Interviewer: What surface does the binder cover?

Designer: A mostly helical one on the DUF1832 domain-containing protein from Bacillaceae. Greasy and aromatic side chains dominate it, with acidic residues and short loops around them. The binder is an antibody Fv, with a heavy chain (HC) and a light chain (LC). The structures and the binding changes alike come from computational models; none of this has been observed in an experiment.

Interviewer: Here are the sequences. Residues are counted straight along each chain, not in an antibody numbering scheme.
Target: MAGMKLSKNGFEILQRVMAELEMERPDVLRLAFAKGLTESELIQEREKEEMANIDIPVSVIAKGDDIVLIKHLLIDKVQTQINDEALDKLIISCIEQGLEIMNEELNQLTGADSYFFYLLEKHGIA
Starting Fv, the first parent: VH: QVQLQESGPGLVKPSETLSLTCTVSGGLISRSLLSWIRQPPGKGLEWIGYILGFWLRMYNPSLKSRVTISVDTAKNQFSLNLNSVTAADTAVYYCARLLVTYDESSGHYEIEHVWGQGTPVTVSS VL: DIVMTQSPLSLPVTPGEPASMSCRSSQSLQYSKGYDLLDWYLQKPGQSPQLLIYLASNRASGVSDRFSGSGSGTNFTLKISRVEAEDVGVYYCMQIKKPRFTFGPGTKVDIK

Predicted starting complex, target first:
């Protein structure tokens, strides 16, 4: 199965978040996708960058009927139709941008802070 | 007041899928941690998993190969599917909503954690 | 995963007298703003659990001031100043510091 490639910088952040939250890789990738989708102003194609030796199946983010929902969310975000090749690029761009956002959030926390409680607080505020 | 109500069949045959729905009233589900918890007869509480908003899904590692939690925002509902059940899955199943807020009037964090009534599920031939 | 333990597992009580129970975590539940990420629940017979104390020491809405929570780090205490018959049930602690929530095994409170 062909996968999406994550940058080396993104992979380092991924490992940092996995350790901080004590979460498995697929769960952090889904969180990063959601953070990038909702908290970035724009979803931009990535410039050339050094890539990590990791392939991410699209099924980590979207499988079965979820792919239709994900595609609609991305179409709403970018305001244009999306073919299958563009879909993969946008998904990985969301993940990369989400990881960057999460890294910035982690950099702002003190050593005693819980990133998980920060996420609960941020996303639980009405 | 936020209220939660579980619904679904009380009897499921072994190897089949257990499907439960939680209906939430008095509050939106899109900004809450929405969870499923179970309690086998005479035993303690066990997290099955949860969703925080659209993005974060966490499942108990012992169950995660068999469990899916999903959300229907139009109906203000969330659901549990547990595949390939056995007698060990016999339990009372609860849905719950956790909300963390900062109360400006008190200057403190507040937590609301509201549980449904629970629905008993028996796995038997 | 953070392991939660509770003692005693069974606590016989006499109405009108104080009661006390403890919860311990395998890791510190401390949060930098002076909160501990530990909640207490009461499950009365035949009912679902209800939040009693949140963030170690805060009473949930509608909870009697007979209940108080204290402690920090890895050691926490729930106290009932005067036990009433309706306090019978199982008291659980739960941590929310890590995404994989874990409960303690419960302290069953019964009238002697």

Interviewer: Round one combines HC R31H, HC M58H and LC P99Y. What do the old residues touch?

Designer: In CDR-H1, HC Arg31 only brushes the target's His123 to Ala126. In CDR-H2, HC Met58 rests against target Met23 and Asp27. In CDR-L3, LC Pro99 meets target Leu21, Met23 and Phe116. The trio is predicted to destabilize the complex, so the parent stays. The model settles on no reliable pose, so new contacts can't be read. One possible factor is that His is more polar than Met beside Met23.

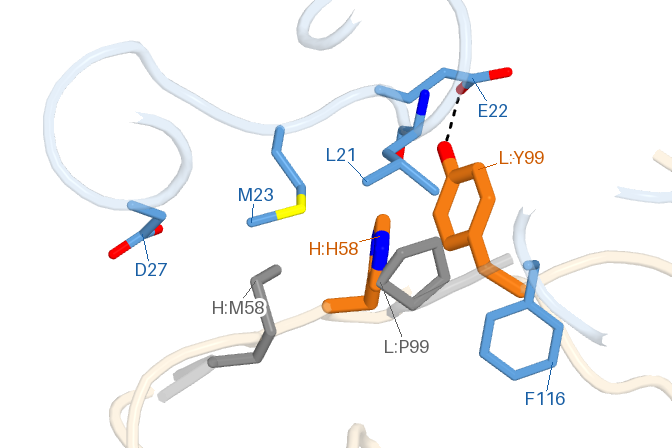
LC P99Y and HC M58H near target Leu21, Glu22, Met23, Asp27 and Phe116, with old side chains gray, new ones orange and target residues blue. Each close-up shows one of several predicted models, with close polar atoms joined by dashes; the text goes by what most predictions agree on, which may be fewer bonds.

Interviewer: Round two stays on the light chain: Y31L, L37I and P99L.

Designer: LC Tyr31 and Leu37 sit in CDR-L1. Tyr31 contacts target Asp113, Ser114 and Phe117, while Leu37 contacts Phe117. Pro99 has the contacts already described. Together the mutations are predicted to bind more weakly, and the parent is kept. Again the modelled pose is too uncertain to interpret. All three replacements are hydrophobic, so greasiness alone evidently isn't enough, but the cause stays open.

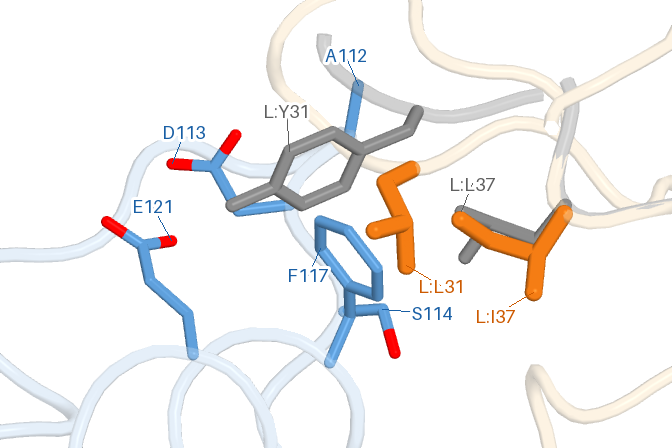
LC Y31L and L37I, laid onto the earlier pose, near target Ala112, Asp113, Ser114, Phe117 and Glu121.

Interviewer: Round three: HC L33Q, LC S32G and LC L37M?

Designer: HC Leu33, in CDR-H1, packs against target Leu120. LC Ser32, in CDR-L1, touches Ala112 and hydrogen-bonds to Asp113; LC Leu37 still covers Phe117. This set is predicted to destabilize the complex strongly, leaving the parent unchanged. No trustworthy contacts emerge. Gly has no side chain to replace Ser32's interactions, which may contribute.

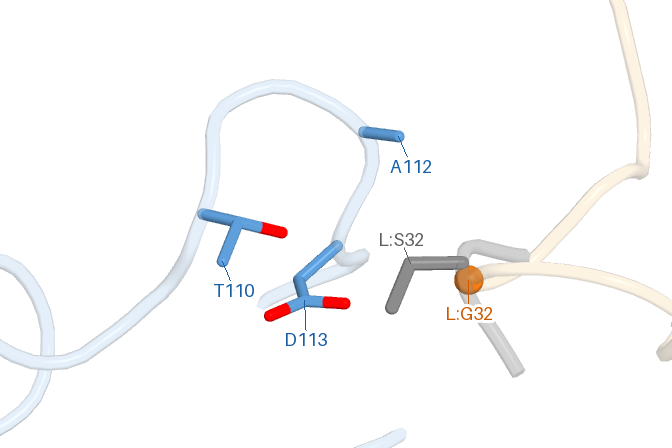
LC S32G, laid onto the earlier pose, near target Thr110, Ala112 and Asp113.

Interviewer: Round four pairs HC L33W with LC Y31V. Both positions are familiar.

Designer: Yes: Leu33 lies on target Leu120, and Tyr31 covers Asp113, Ser114 and Phe117. The pair is predicted to bind more weakly than the parent, which carries on. Its interface isn't predicted with confidence. Trp is much bulkier than Leu, so crowding at HC position 33 is a reasonable guess, though the two effects can't be separated.

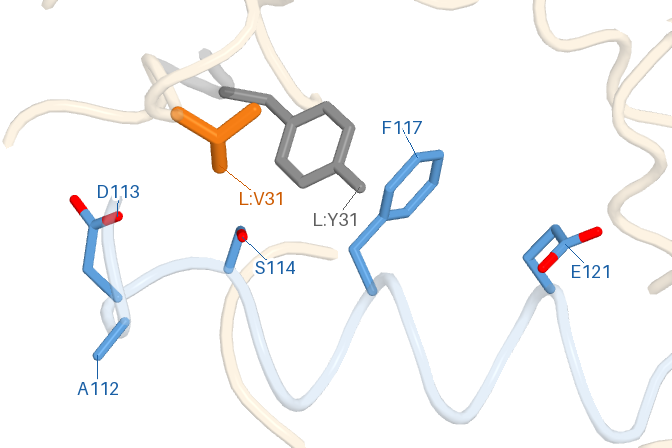
LC Y31V near target Ala112, Asp113, Ser114, Phe117 and Glu121.

Interviewer: Round five: HC F54W, HC L99V and LC S32K?

Designer: HC Phe54, in CDR-H2, packs on target Leu73. HC Leu99, in CDR-H3, grazes Gly124, and LC Ser32 has its contacts with Ala112 and Asp113. Predicted binding is essentially unchanged, so the parent isn't replaced. Trp54 now reaches target Phe33, Ala34 and Leu37, Val99 makes only light contact, and Lys32 lies against Asp113. Elsewhere, HC Leu56 loses Leu31 and HC Leu98 loses Leu120. Those losses may offset the gains.

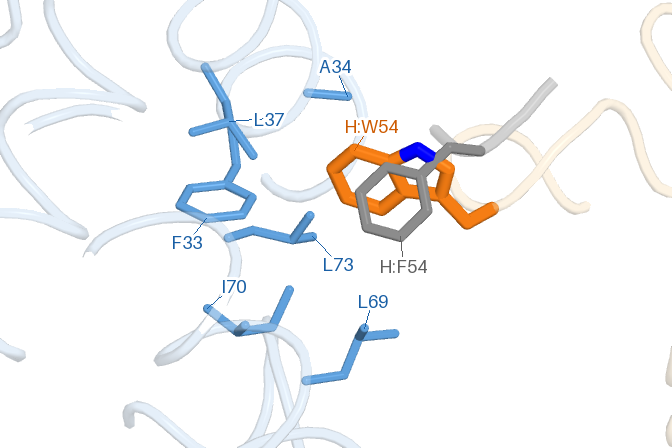
HC F54W near target Phe33, Ala34, Leu37, Leu69, Ile70 and Leu73.

Interviewer: In round six, HC L33K, LC S32D and LC I96Y come together.

Designer: HC Leu33 contacts Leu120, and LC Ser32 contacts Ala112 and Asp113. LC Ile96, in CDR-L3, packs on target Phe117. The combination is predicted to destabilize the complex severely; the parent remains. There is no dependable new pose. Asp32 would put a negative charge near the target's own Asp113, a likely source of repulsion.

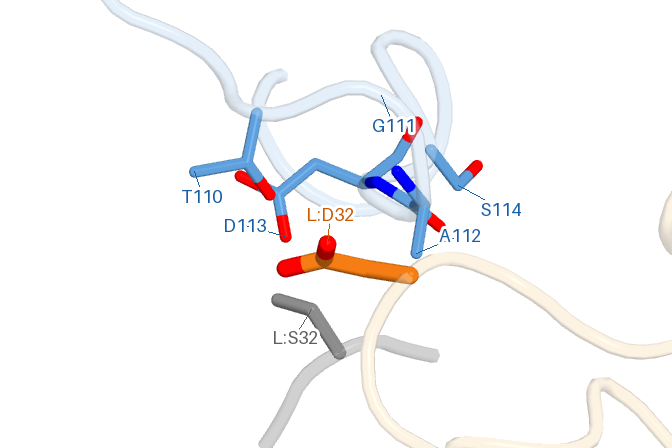
LC S32D, laid onto the earlier pose, near target Thr110, Gly111, Ala112, Asp113 and Ser114.

Interviewer: Round seven: HC L33Y, HC Y109W and LC R100K?

Designer: Leu33 covers Leu120. HC Tyr109, in CDR-H3, packs on target Phe117 and Glu121, while LC Arg100, in CDR-L3, has slight contact with Glu22 and Glu24. The trio is predicted to bind far more weakly, so the parent holds. The model gives no firm replacement contacts. Trp's extra bulk at HC position 109 may fit poorly, but the round doesn't isolate it.

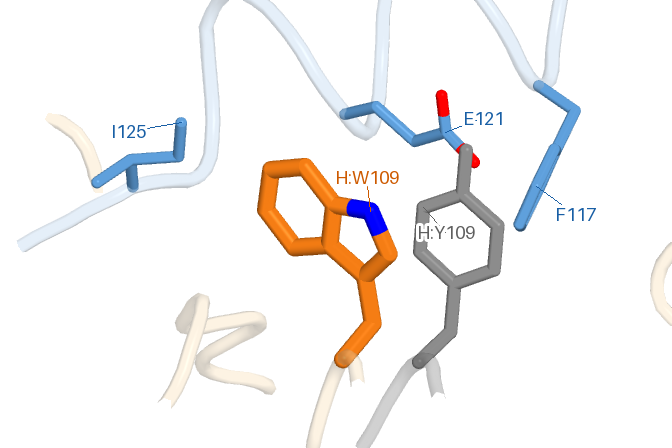
HC Y109W near target Phe117, Glu121 and Ile125.

Interviewer: Round eight has HC L99F, LC S32W and LC K98Y.

Designer: HC Leu99 barely meets Gly124, and LC Ser32 touches Ala112 and hydrogen-bonds to Asp113. LC Lys98, in CDR-L3, forms a salt bridge with target Glu22 and a hydrogen bond to the backbone of Glu20. These mutations are predicted to destabilize the complex greatly, and the parent stays in place. The new pose is unclear. Tyr cannot supply Lys's positive charge opposite Glu22, which plausibly hurts.

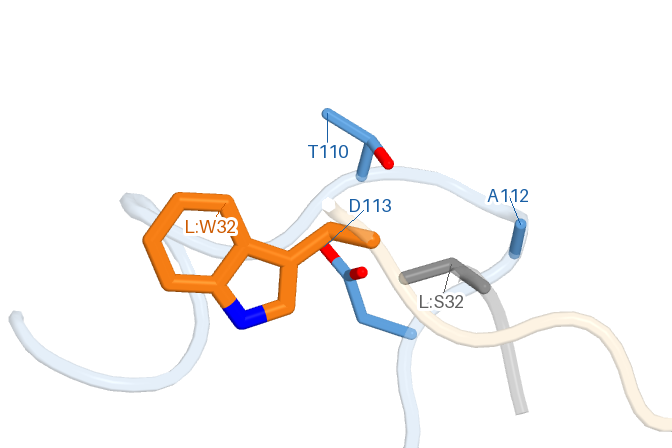
LC S32W near target Thr110, Ala112 and Asp113.

Interviewer: Round nine is entirely in CDR-H2: HC Y50G, F54V and L56P.

Designer: Tyr50 packs on target Phe116, Phe54 on Leu73, and Leu56 on Met23 and Leu31. The changed loop is predicted to bind much more weakly, so it isn't carried forward. No contacts can be assigned confidently. Gly50 has no side chain with which to cover Phe116, a probable part of the loss.

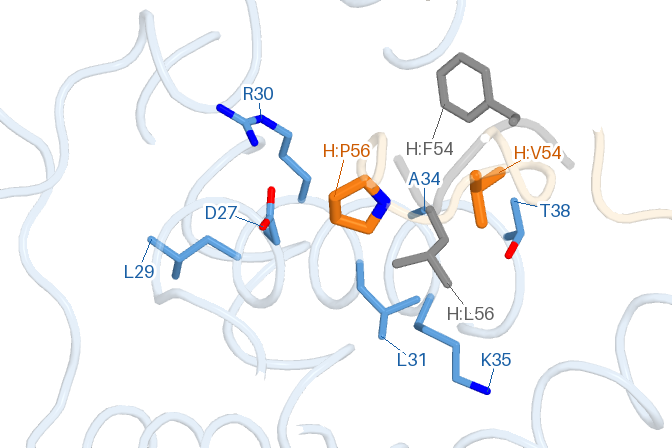
HC L56P and F54V, laid onto the earlier pose, near target Asp27, Leu29, Arg30, Leu31, Ala34, Lys35 and Thr38.

Interviewer: Round ten: HC W55F with LC P99W?

Designer: HC Trp55, in CDR-H2, contacts target Ala34 and Thr38; LC Pro99 contacts Leu21, Met23 and Phe116. This pair is predicted to stabilize the complex, and becomes the new parent. Phe55 packs on Leu31, Ala34 and His123. Trp99 covers Met23 and Phe116 and hydrogen-bonds to Leu21's backbone. Some contacts from HC Leu56, HC Leu98 and LC Lys98 disappear. The larger aromatic surface at LC position 99 may help, but the pair shares the credit.

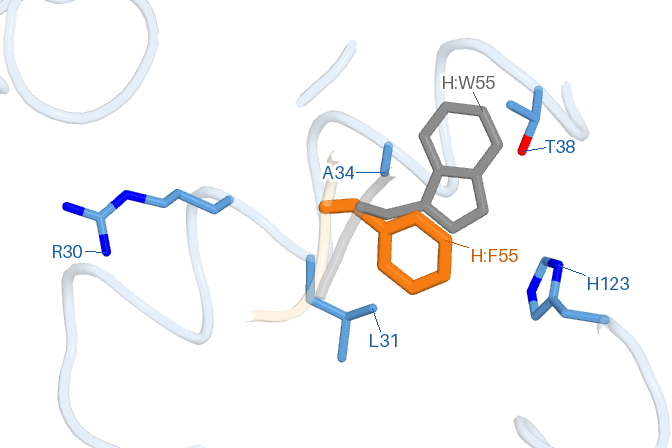
HC W55F near target Arg30, Leu31, Ala34, Thr38 and His123.

Interviewer: On that parent, round eleven tries HC L33S and HC Y109D.

Designer: Leu33 still packs on Leu120, and Tyr109 now contacts Glu121. The double mutation is predicted to destabilize the complex strongly, so the round-ten parent stays. The new interface is unresolved. Asp109 would face the target's Glu121 with the same charge, so repulsion is a fair inference.

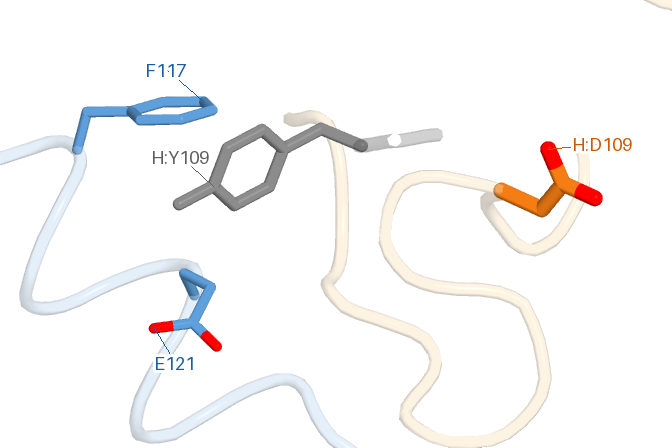
HC Y109D, laid onto the earlier pose, near target Phe117 and Glu121.

Interviewer: Round twelve restores Trp with HC F55W, and adds LC Y31T.

Designer: Phe55 touches Leu31, Ala34 and His123; Tyr31 touches Asp113, Ser114 and Phe117. The complex is predicted to be about as stable as before, and the parent is retained. Trp55 keeps only Ala34, Thr31 makes faint contact around Asp113, and HC Phe54 loses Phe33, Ala34 and Leu37. So many lost contacts would fit a worse prediction, so they don't explain the level result.

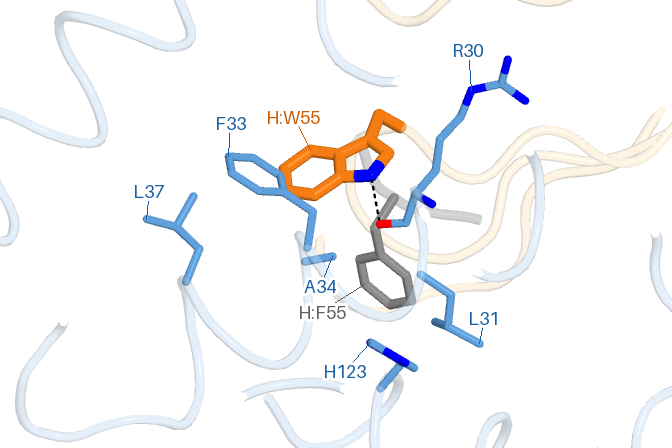
HC F55W near target Arg30, Leu31, Phe33, Ala34, Leu37 and His123.

Interviewer: Round thirteen: HC L52F, F54W and T101R?

Designer: In CDR-H2, Leu52 lightly touches Leu120, while Phe54 packs on Phe33, Ala34 and Leu37. Thr101, in CDR-H3, has no steady target contact. Predicted affinity hardly moves, so the parent survives. Phe52 gains Leu120 and His123, and Trp54 adds Ile70; Arg101 finds no steady partner. However, salt bridges from HC Lys64 to Asp27 and LC Lys98 to Glu22 vanish, as does Phe55's contact with His123. Greasy gains may be cancelling charged losses.

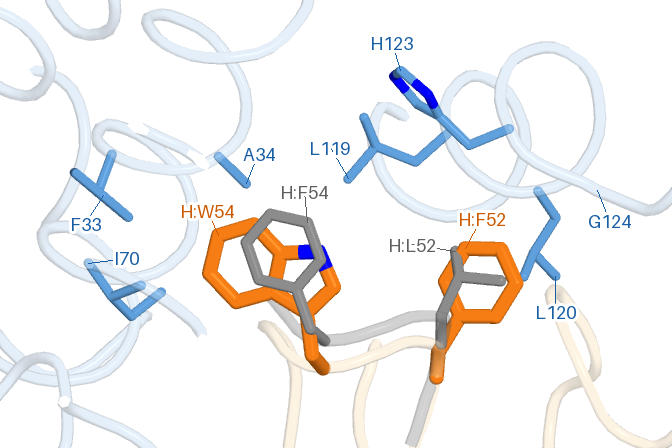
HC F54W and L52F near target Phe33, Ala34, Ile70, Leu119, Leu120, His123 and Gly124.

Interviewer: Round fourteen has HC L33D, L52I and Y102N.

Designer: Leu33 packs on Leu120, Leu52 skims the same residue, and Tyr102, in CDR-H3, skims Glu121. The set is predicted to bind about equally well, without displacing the parent. Asp33 retains only slight contact with Leu120, Ile52 shifts to Phe116, and Asn102 still skims Glu121. HC Leu98 picks up Leu120, perhaps compensating for Leu33, while Phe54 loses Phe33 and Ala34.

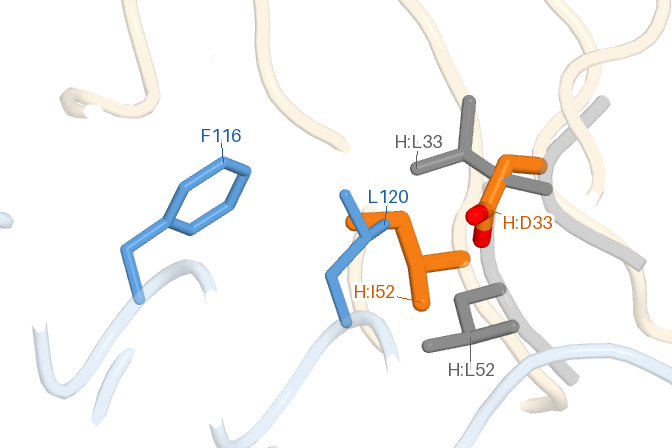
HC L52I and L33D near target Phe116 and Leu120.

Interviewer: Round fifteen: HC F54L, HC E110S and LC F101L?

Designer: Phe54 packs on Phe33, Ala34 and Leu37. HC Glu110, in CDR-H3, has no steady target contact, and LC Phe101, in CDR-L3, covers Phe116. Together they are predicted to bind far more tightly, and all three enter the new parent. Leu54 makes only light contact, Ser110 none that is steady, and Leu101 still covers Phe116. HC Leu56 gains Leu31, but LC Trp99 loses its hydrogen bond to Leu21's backbone. These contacts don't account for so large a gain, and no single mutation can claim it.

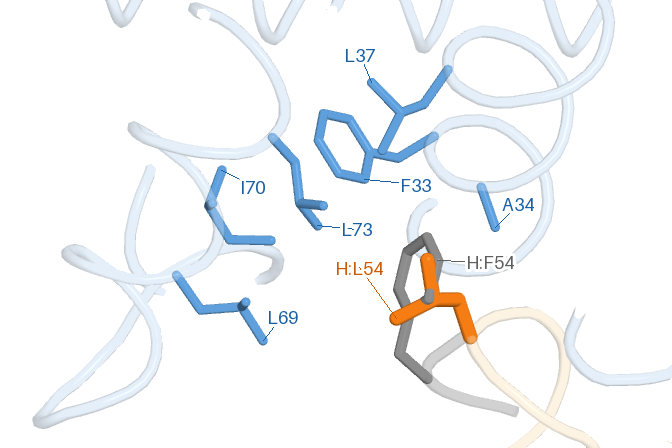
HC F54L near target Phe33, Ala34, Leu37, Leu69, Ile70 and Leu73.

Interviewer: Round sixteen alters the light chain: Y31D, W99L and L101H.

Designer: Tyr31 covers Asp113, Ser114 and Phe117. Trp99 packs on Met23 and Phe116 and hydrogen-bonds to Glu22's backbone; Leu101 packs on Phe116. The trio is predicted to destabilize the complex drastically, so the round-fifteen parent stands. Asp31 sits near the like-charged Asp113, a likely penalty. Leu99 packs on Leu21, Met23 and Phe116, and His101 on Phe116, so lost packing there isn't the obvious cause.

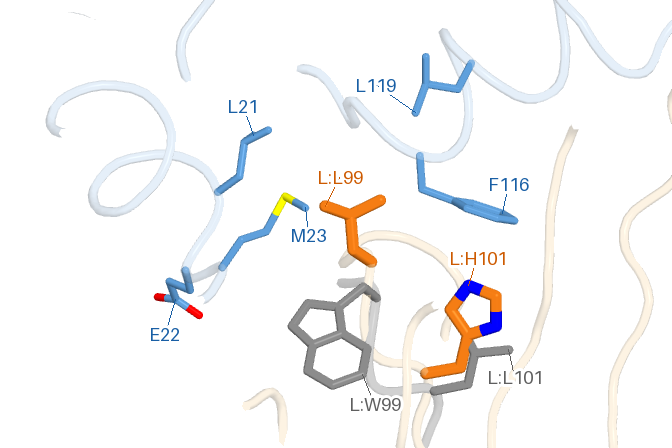
LC W99L and L101H near target Leu21, Glu22, Met23, Phe116 and Leu119.

Interviewer: Which design is best overall?

Designer: The round-fifteen parent, predicted to bind far more tightly than the start. It carries HC F54L, W55F and E110S, plus LC P99W and F101L.
Best design: VH: QVQLQESGPGLVKPSETLSLTCTVSGGLISRSLLSWIRQPPGKGLEWIGYILGLFLRMYNPSLKSRVTISVDTAKNQFSLNLNSVTAADTAVYYCARLLVTYDESSGHYSIEHVWGQGTPVTVSS VL: DIVMTQSPLSLPVTPGEPASMSCRSSQSLQYSKGYDLLDWYLQKPGQSPQLLIYLASNRASGVSDRFSGSGSGTNFTLKISRVEAEDVGVYYCMQIKKWRLTFGPGTKVDIK

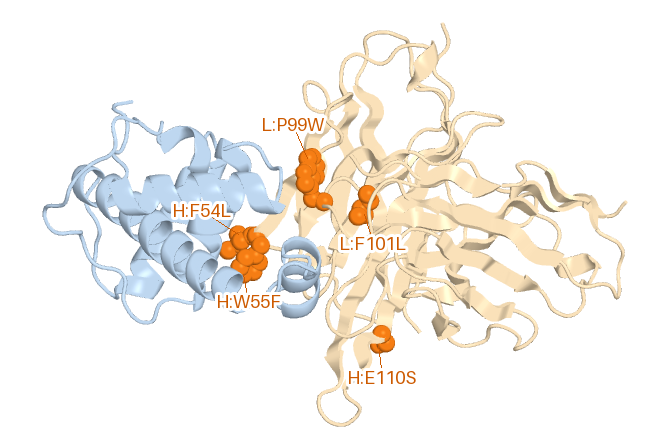
The whole final complex, with the target pale blue, the binder pale orange and the side chains that differ from the start as orange spheres.

Interviewer: So what does this target want from a binder?

Designer: The predictions favor a greasy, well-fitted center. HC Tyr50, LC Trp99 and LC Leu101 cover target Phe116; LC Leu37 and Ile96 cover Phe117. At LC position 99, Trp appears in both improved parents, while rounds with Tyr or Leu are predicted to do worse, though always alongside other mutations. HC position 55 suits an aromatic residue, with Phe and Trp both workable.

Interviewer: And around that center?

Designer: HC Leu33 is a sensible default against Leu120: most rounds replacing it are predicted to do worse, yet the one with Asp holds level. HC position 54 accepts Phe, Trp or Leu in some combinations. HC Tyr109 looks worth keeping, since the rounds with Trp and Asp both fall far behind.

Interviewer: What about charge?

Designer: Keep LC Lys98 opposite Glu22 and HC Lys64 opposite Asp27. Near Asp113, LC Tyr31 and Ser32 are the safer choices, although rounds with Thr31 or Lys32 hold level. Avoid acidic side chains there and beside Glu121. These remain predicted preferences, and the grouped mutations leave many individual effects unresolved.